Mutating a minibinder against HisH

The target is HisH, a subunit of imidazole glycerol phosphate synthase.

Target sequence: MKIGVVNNSLGNVGSVLSALDFYNYNVELAKTPESIINSDVIVLGGVGNFKTAVKRLKTLNLWDTINEEVLDNKKPVLGICLGMQLFADVSYEDGKTEGFGWIEGEVEKIPNKDVRVPHIGWNIVKPVDVSLFTGMLYSYFYYMHSYHFVPDDKSVVIAYTPYGNLNIVASVRKDNIIGVQFHPEKSQRDGLRLFKNILEDIR

Starting design: QTLEELLMEYREAYNEAVDMYFDENGFDYDGDDDFDDEDYPDLQEYILEYFLENHPELYERMIALELI

Predicted complex (target, then binder):
């Protein structure tokens, strides 16, 4: 099983590669349409700005290939943080930017009435569907984001995280499309276990 | 102390450091302004200093166990 890691922004790609290498997965940076097509699984990583990430993927000529492989060829995809947000129809970060539209919904700023935005630090993840979260010790994962995904269909949500009066969508699944808002690559033992659980489920 | 107790202690201290960083910098989070990772250039250095000053034994144990 060959894992193609797409770097849609500068940031966490080294940590993702190190986490996957921990289990001796066959992993590489997917820098071309051909490398995406030849991958068995796509990992969309990244942190930071939604609009910049979309522009980067289009400039690198990767956007259409990723979209076709996921939708038409049902290639499994794991979206991490910004990578999960790219599943949405639209983000309101720095205006209005269309995402892949794989999971209907919107990316919106976290309401900051009663909590600090950005959401940075360790927080509990509470599964609705426990199947990918087996073997967790505490289910605490690392967050770093100011925007969150709000899907139209709540049945795609497989985990939530409490943050003030809000339940942040921590993880989603729709067929071959899996996303997490947190950073499993920075979440120590439970993060490493989650990568294994997801990749074994895909296999 | 179990590994699980150590990790929870570390995570609580980490979150305290993040809260202190934003309290000292006076960020107003009720506004419409966006923040990204580029807006927090000194956060990781602040967290390190927080651990060295307030949780030095915890920090040393995390390093010794190669958890950080």
């Amino acid at each position: 099983m060959k894992i193609g890691v797409v770097n849609n922004s500068l940031g966490n790609v080294g940590s993702v590669l190190s986490a996957l290498d921990f289990y001796n997965y066959n992993v590489e940076l997917a820098k071309t349409p051909e490398s995406i097509i030849n991958s068995d699984v796509i990992v969309l990583g990244g942190v930071g700005n939604f609009k910049t990430a979309v522009k980067r993927l289009k400039t690198l000529n990767l956007w259409d290939t990723i979209n076709e492989e996921v939708l038409d060829n049902k290639k499994p995809v794991l979206g991490i943080c910004l990578g999960m947000q790219l599943f949405a129809d639209v983000s309101y970060e720095d205006g209005k930017t269309e995402g892949f539209g794989w999971i209907e919904g919107e990316v919106e700023k976290i309401p900051n009435k009663d909590v600090r935005v950005p959401h940075i630090g360790w927080n509990i993840v509470k599964p609705v569907d426990v199947s990918l979260f087996t073997g967790m010790l505490y289910s605490y994962f690392y967050y770093m984001h100011s925007y969150h995904f709000v899907p139209d269909d709540k049945s795609v949500v497989i985990a939530y995280t409490p943050y003030g009066n809000l339940n942040i969508v921590a993880s989603v699944r729709k067929d071959n499309i899996i996303g997490v808002q947190f950073h499993p690559e920075k979440s120590q033992r439970d993060g490493l276990r989650l990568f294994k659980n997801i990749l074994e489920d895909i296999r | 102390q179990t590994l699980e107790e150590l990790l929870m202690e570390y995570r609580e201290a980490y979150n305290e450091a993040v809260d202190m960083y934003f309290d000292e910098n006076g960020f107003d989070y009720d506004g419409d302004d966006d923040f990204d990772d580029e807006d927090y250039p000194d956060l990781q250095e602040y967290i390190l200093e927080y651990f060295l000053e307030n949780h030095p034994e915890l920090y040393e144990r995390m390093i010794a166990l190669e958890l950080i």

All structures and outcomes here are computed rather than measured, with binding judged from the interfaces of predicted complexes.

The binder has 68 residues, so higher residue numbers always belong to the target, and lower ones belong to the binder unless stated otherwise. Its first helix makes most of the contact. E4 lies against Y138, M8 against Y140, and R11, Y14 and N15 gather around W122. Further along, V18 and F22 meet I120, and D19 forms a salt bridge with R116. The following loop reaches N112 and Y147, while the second helix rests on P118, I120 and M144. Each design is compared with the template, the best design so far, beginning with this one.

1. R11->H replaces a first-helix arginine that lies against W122 and Y140 and hydrogen-bonds to Q188. The mutation is predicted to improve binding and enters the template. In a shifted pose, H11 keeps the W122 contact and the Q188 bond, and adds a hydrogen bond to Y138. L3 reaches L137, while M8 leaves Y140. The compact ring probably suits a site with two polar partners close at hand.

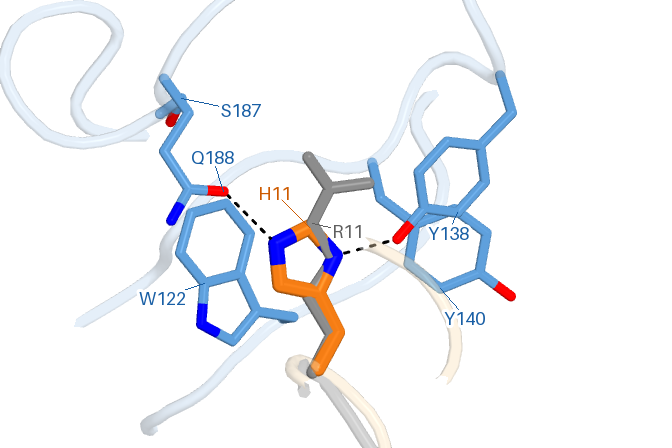
R11->H, with the old side chain in gray, the new one in orange, and target residues including W122, Y138, Y140 and Q188 in blue. Here and below, any dashes link polar atoms that lie close in one sampled model; the text goes by what most predictions agree on, which may be fewer bonds.

2. Y29->A trims a loop tyrosine that only grazes V117 and P118. Predicted binding is about the same, and the template stays. A29 has no steady contact, although F35 now meets the target's G48. The tyrosine ring apparently contributes little.

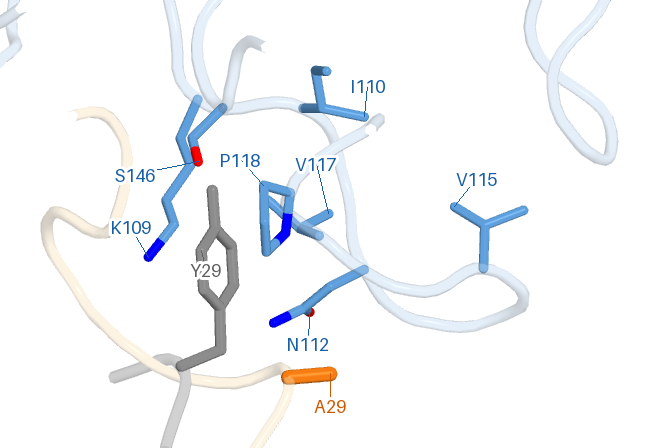
Y29->A, with target residues including N112, V115, V117 and P118.

3. E4->K, Y29->A, D30->G and Y40->L come together. E4 rests against L137 and Y138, and Y40, in the second helix, against M144. In the loop, Y29 brushes V117 and P118, and D30 brushes K109. Binding is predicted to improve, and all four mutations are carried forward. K4 and L40 keep the same partners, but the pose shifts: A29 settles against D114 and V115, and G30 makes a backbone-to-backbone hydrogen bond with N112. L3 gains R189 and D34 forms a salt bridge with K109, while L7 loosens from Y138 and F22 from I120. Glycine's flexibility may let the loop fit more closely, though no single mutation can be credited.

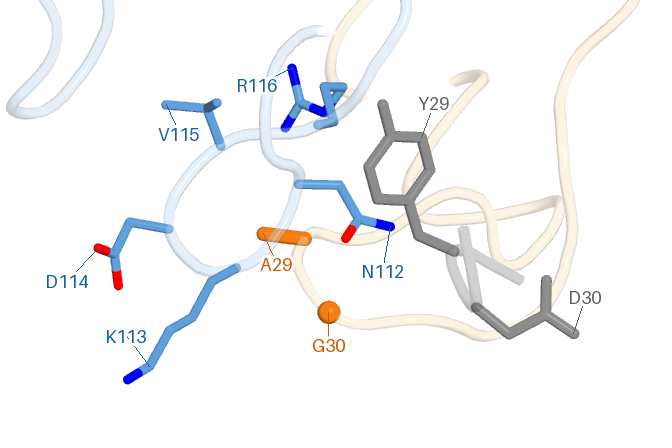
Y29->A and D30->G beside target residues N112 to R116, with the old binder laid onto the new pose.

4. K4->R, H11->E and D23->S all alter the first helix. K4 contacts L137 and Y138, H11 lies against W122 and bonds to Y138 and Q188, and D23 has no steady partner. The combination is predicted to impair binding severely and is dropped. No reliable pose emerges. A negative charge among the aromatic rings around position 11 is a plausible cause, but it is not tested alone.

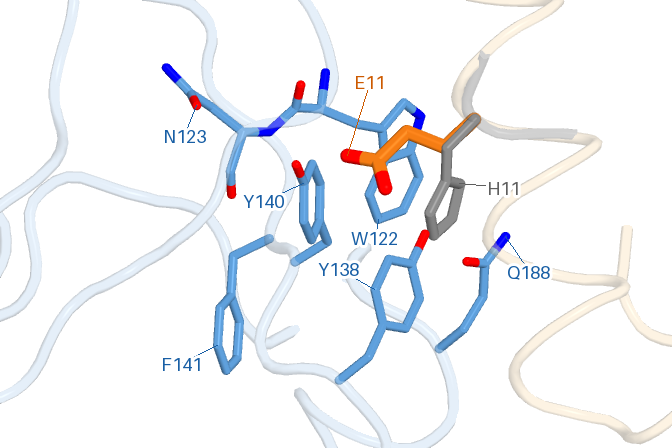
H11->E laid onto the template's pose, with target residues including W122, Y138, Y140 and Q188.

5. Next come L7->S, D19->F and A29->R. L7 skims L137, Y138 and Q188, D19 pairs with R116, and A29 sits against D114 and V115. The prediction is greatly impaired binding, so the template stands. S7 contacts Y138, but F19 hardly reaches R116 and R29 finds no steady partner. The G30 bond to N112, the D34 salt bridge and the F35 contact with P118 all disappear. Losing the charge pair at R116 and loosening the loop may both contribute.

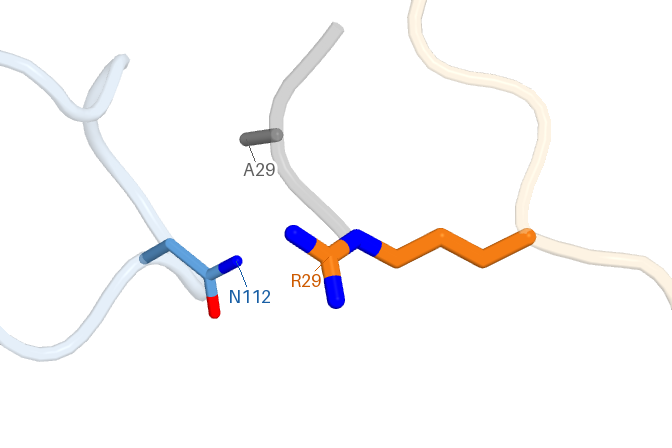
A29->R near the target's N112, with the old binder laid onto the new pose.

6. H11->Y puts a larger ring in place of the histidine that touches W122 and bonds to Y138 and Q188. This alone is predicted to impair binding sharply, and H11 stays. Y11 retains W122 and the Q188 bond but trades Y138 for Y140, much like the original arginine, and L3 loses R189. Histidine's size and its bond to Y138 therefore seem to matter more than aromatic character alone.

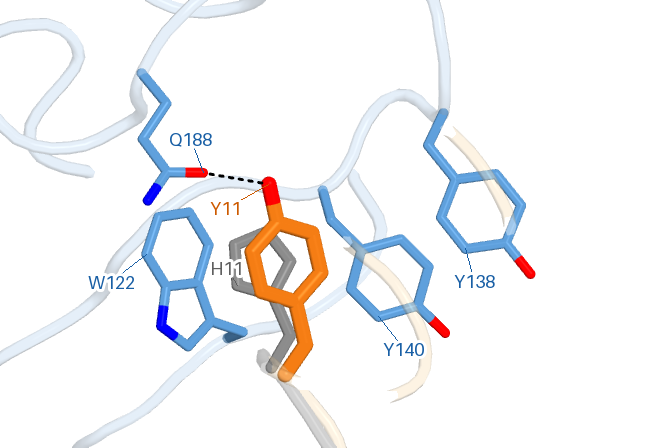
H11->Y among target residues W122, Y138, Y140 and Q188.

7. K4->E restores the starting residue where lysine rests against L137 and Y138. Modelled binding hardly changes, and the template keeps K4. Glutamate touches the same pair, suggesting that this contact uses the side chain's carbon stem and tolerates either charge.

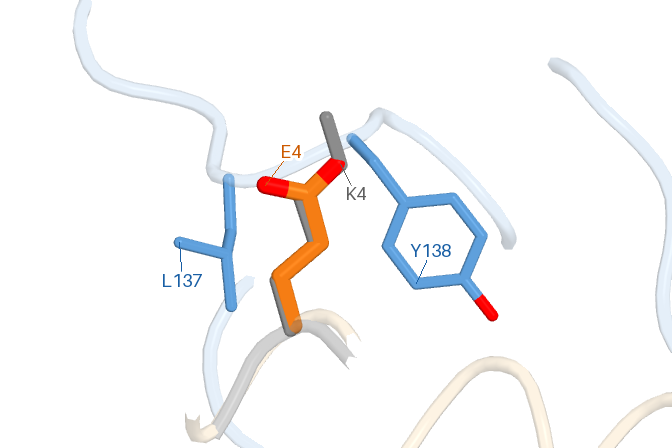
K4->E beside target residues L137 and Y138.

8. This design combines K4->F, N15->V, D23->S and A29->M. K4 contacts L137 and Y138, N15 lies against W122 and hydrogen-bonds to its backbone, D23 has no steady partner, and A29 meets D114 and V115. These mutations are predicted to impair binding greatly, and none is kept. The pose moves, leaving F4 and S23 without steady contacts, V15 grazing R116 and I120, and M29 grazing R116. L3 loses both its partners, and H11 its bond to Y138. Valine's side chain cannot replace asparagine's hydrogen bond, which may explain part of the loss.

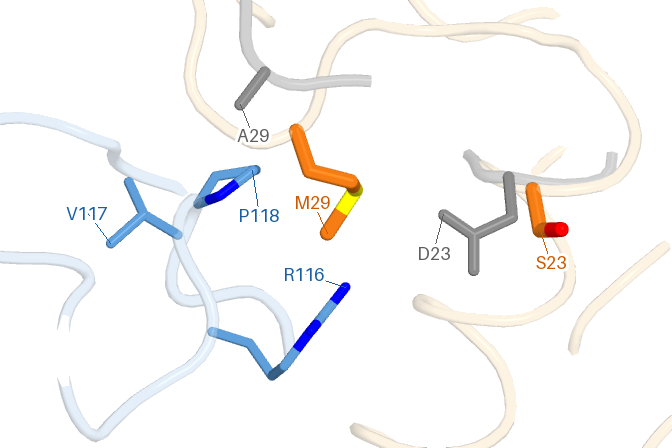
A29->M and D23->S with target residues R116, V117 and P118, the old binder laid onto the new pose.

9. A29->E places an acid where alanine touches D114 and V115. Predicted binding stays level, and the template is unchanged. E29 makes no steady contact, so the alanine's contacts appear dispensable.

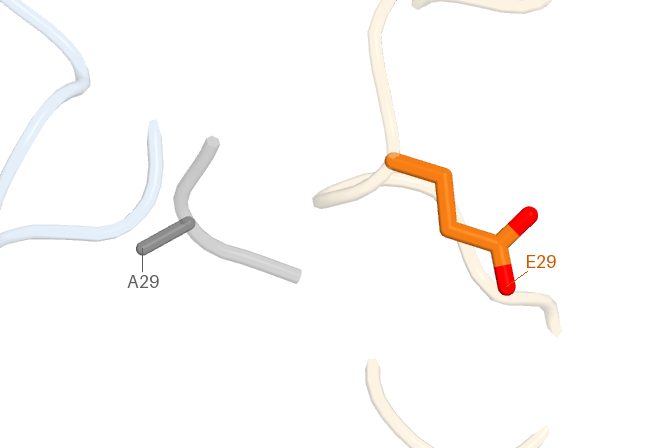
A29->E, with the old binder laid onto the new pose and no target residue near enough to draw.

10. Y14->R replaces a first-helix tyrosine that fits against G121, W122 and Y142 and hydrogen-bonds to the last of these. A large impairment of binding is predicted, so Y14 remains. R14 only skims W122 and Y142. As the pose shifts, L7, F22 and D33 gain contacts, but L3 leaves R189 and A29 leaves D114 and V115. A flexible, charged chain probably cannot cover this aromatic patch as the ring does.

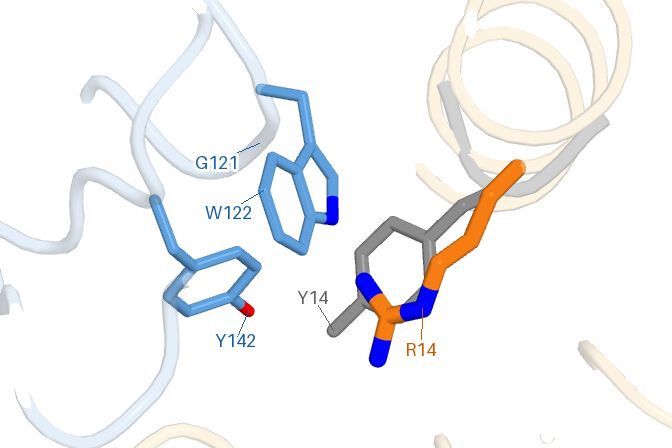
Y14->R beside target residues G121, W122 and Y142.

11. D28->G and G31->S in the loop accompany Q44->F in the second helix. D28 has no steady contact, G31 bonds to N112 through its backbone, and Q44 lightly touches Y142. The design is predicted to improve binding and becomes the template. G28 remains free of the target, S31 keeps the backbone bond, F44 brushes Y142 and M144, and V18 gains R116. These modest differences do not clearly explain the gain.

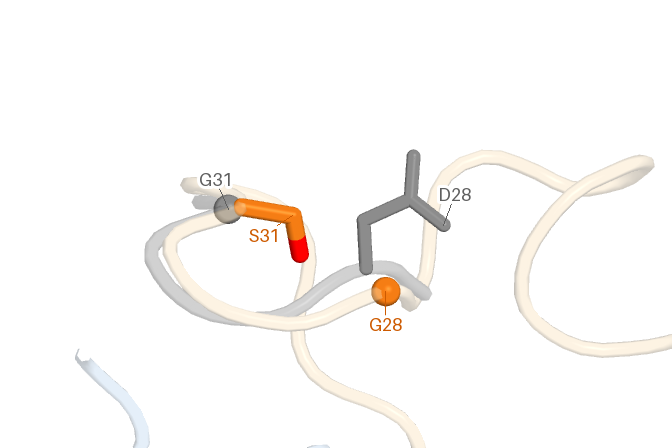
G31->S and D28->G, with no target residue near enough to draw.

12. P41->V changes a second-helix proline with no steady target contact. The prediction is essentially unchanged, and P41 stays. Valine also finds no partner, consistent with a position outside the interface.

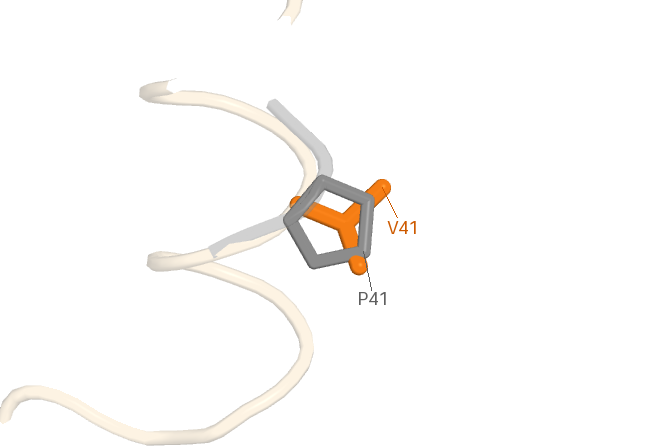
P41->V, with no target residue within drawing range.

13. D34->E lengthens a loop acid that, in this template, only just reaches K109. Computed binding is much the same, so the mutation is not adopted. E34 does form a salt bridge with K109, but the cost of shedding water and ordering flexible side chains may offset it.

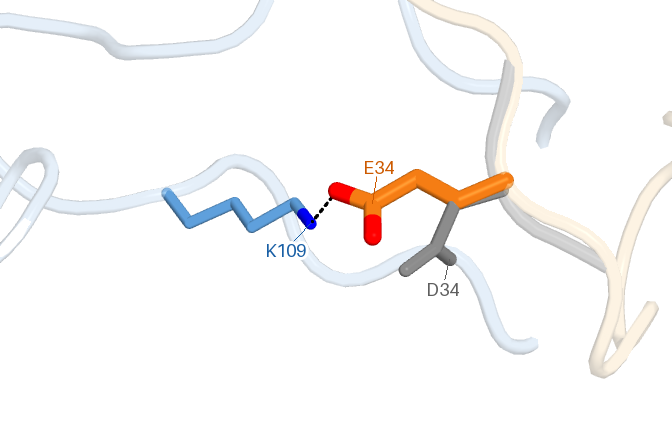
D34->E beside the target's K109.

14. Y10->L, H11->P and D19->E fall in the first helix. Y10 grazes W122 and Q188, H11 touches W122 and bonds to Y138 and Q188, and D19 pairs with R116. Together they are predicted to impair binding severely, and the template holds. The pose is too uncertain to read. Proline is a likely culprit, since it disrupts helices and cannot make histidine's bonds, but the other mutations may contribute.

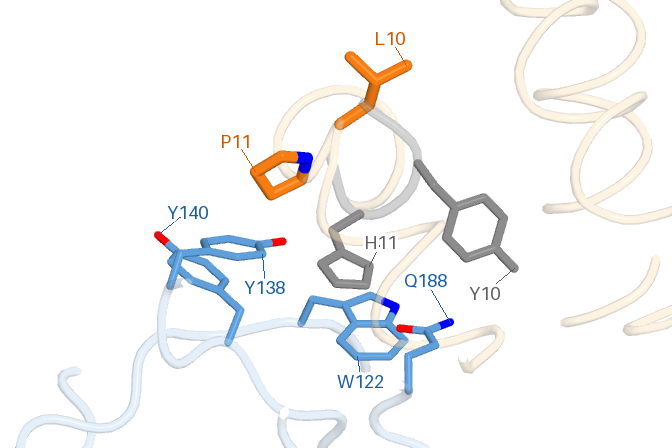
H11->P and Y10->L laid onto the template's pose, with target residues W122, Y138, Y140 and Q188.

15. Y10->H, Y14->F, N15->S and F44->I are made together. Y10 brushes W122 and Q188, and F44 brushes Y142 and M144, while Y14 hydrogen-bonds to Y142 and N15 to the W122 backbone. Predicted binding is heavily impaired, and the set is discarded. The binder cannot be placed with confidence. Phenylalanine lacks tyrosine's hydroxyl and serine is shorter than asparagine, so neighbouring hydrogen bonds may fail together.

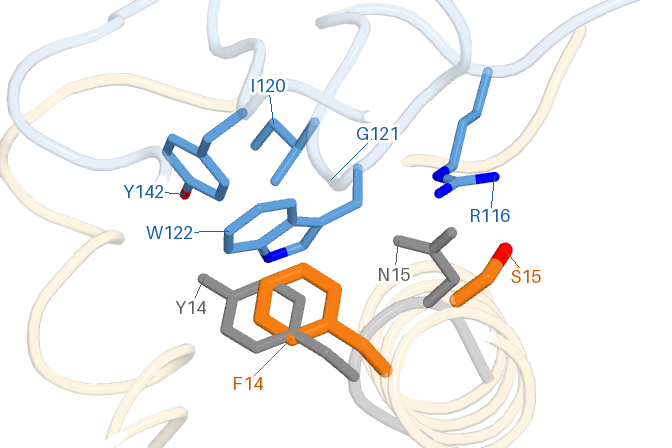
Y14->F and N15->S with target residues R116, I120, G121, W122 and Y142.

16. M8->K, D23->E and Y46->F span the first two helices. M8 lies against Y138, while D23 and Y46 have no steady contacts. No real change in binding is predicted, and the template is retained. K8 only grazes Y138, and E23 and F46 still lack partners, suggesting that these positions are peripheral.

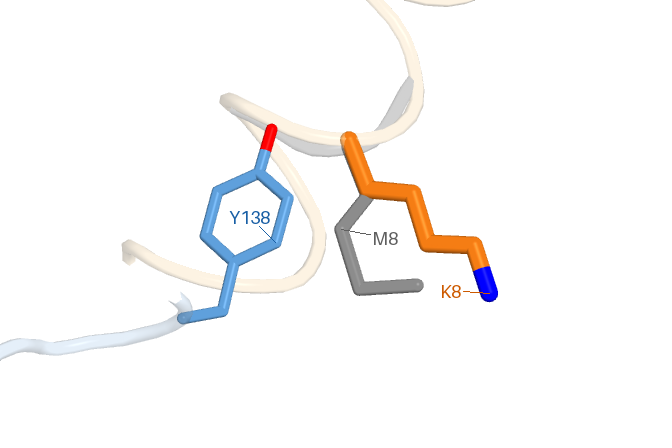
M8->K beside the target's Y138.

The best overall is design 11, which carries E4->K, R11->H, D28->G, Y29->A, D30->G, G31->S, Y40->L and Q44->F. It is predicted to bind far better than the starting design, and its interface is modelled with confidence.

Final design: QTLKELLMEYHEAYNEAVDMYFDENGFGAGSDDDFDDEDLPDLFEYILEYFLENHPELYERMIALELI

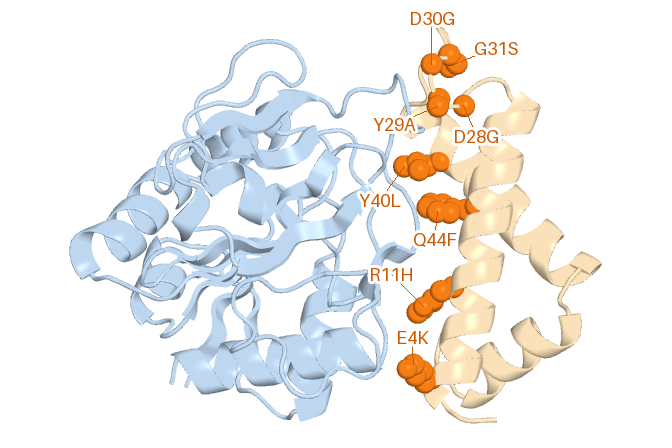
The final complex, with the target in pale blue, the binder in pale orange, and side chains that differ from the start as orange spheres.

The predictions favor a helix fitted to the target's aromatic patch of W122, Y138 and Y142. Single mutations give the clearest support to histidine at position 11, bonding to Y138 and Q188, and tyrosine at 14, covering W122 and bonding to Y142. Asparagine at 15, for the W122 backbone, and aspartate at 19, for R116, also look worth keeping, though they change only alongside other residues.

Around this core, the favored design sets hydrophobic L3 against L137, and V18, F22, F35 and L43 against the stretch from R116 to I120. Small loop residues at 30 and 31 offer their backbones to N112. Positions 4, 8, 23, 29, 34, 41 and 46 each tolerate some substitution, and a salt bridge from E34 to K109 brings no predicted gain. The changes to avoid are a larger side chain at 11, arginine at 14, and combinations that remove the first helix's hydrogen bonds or its salt bridge.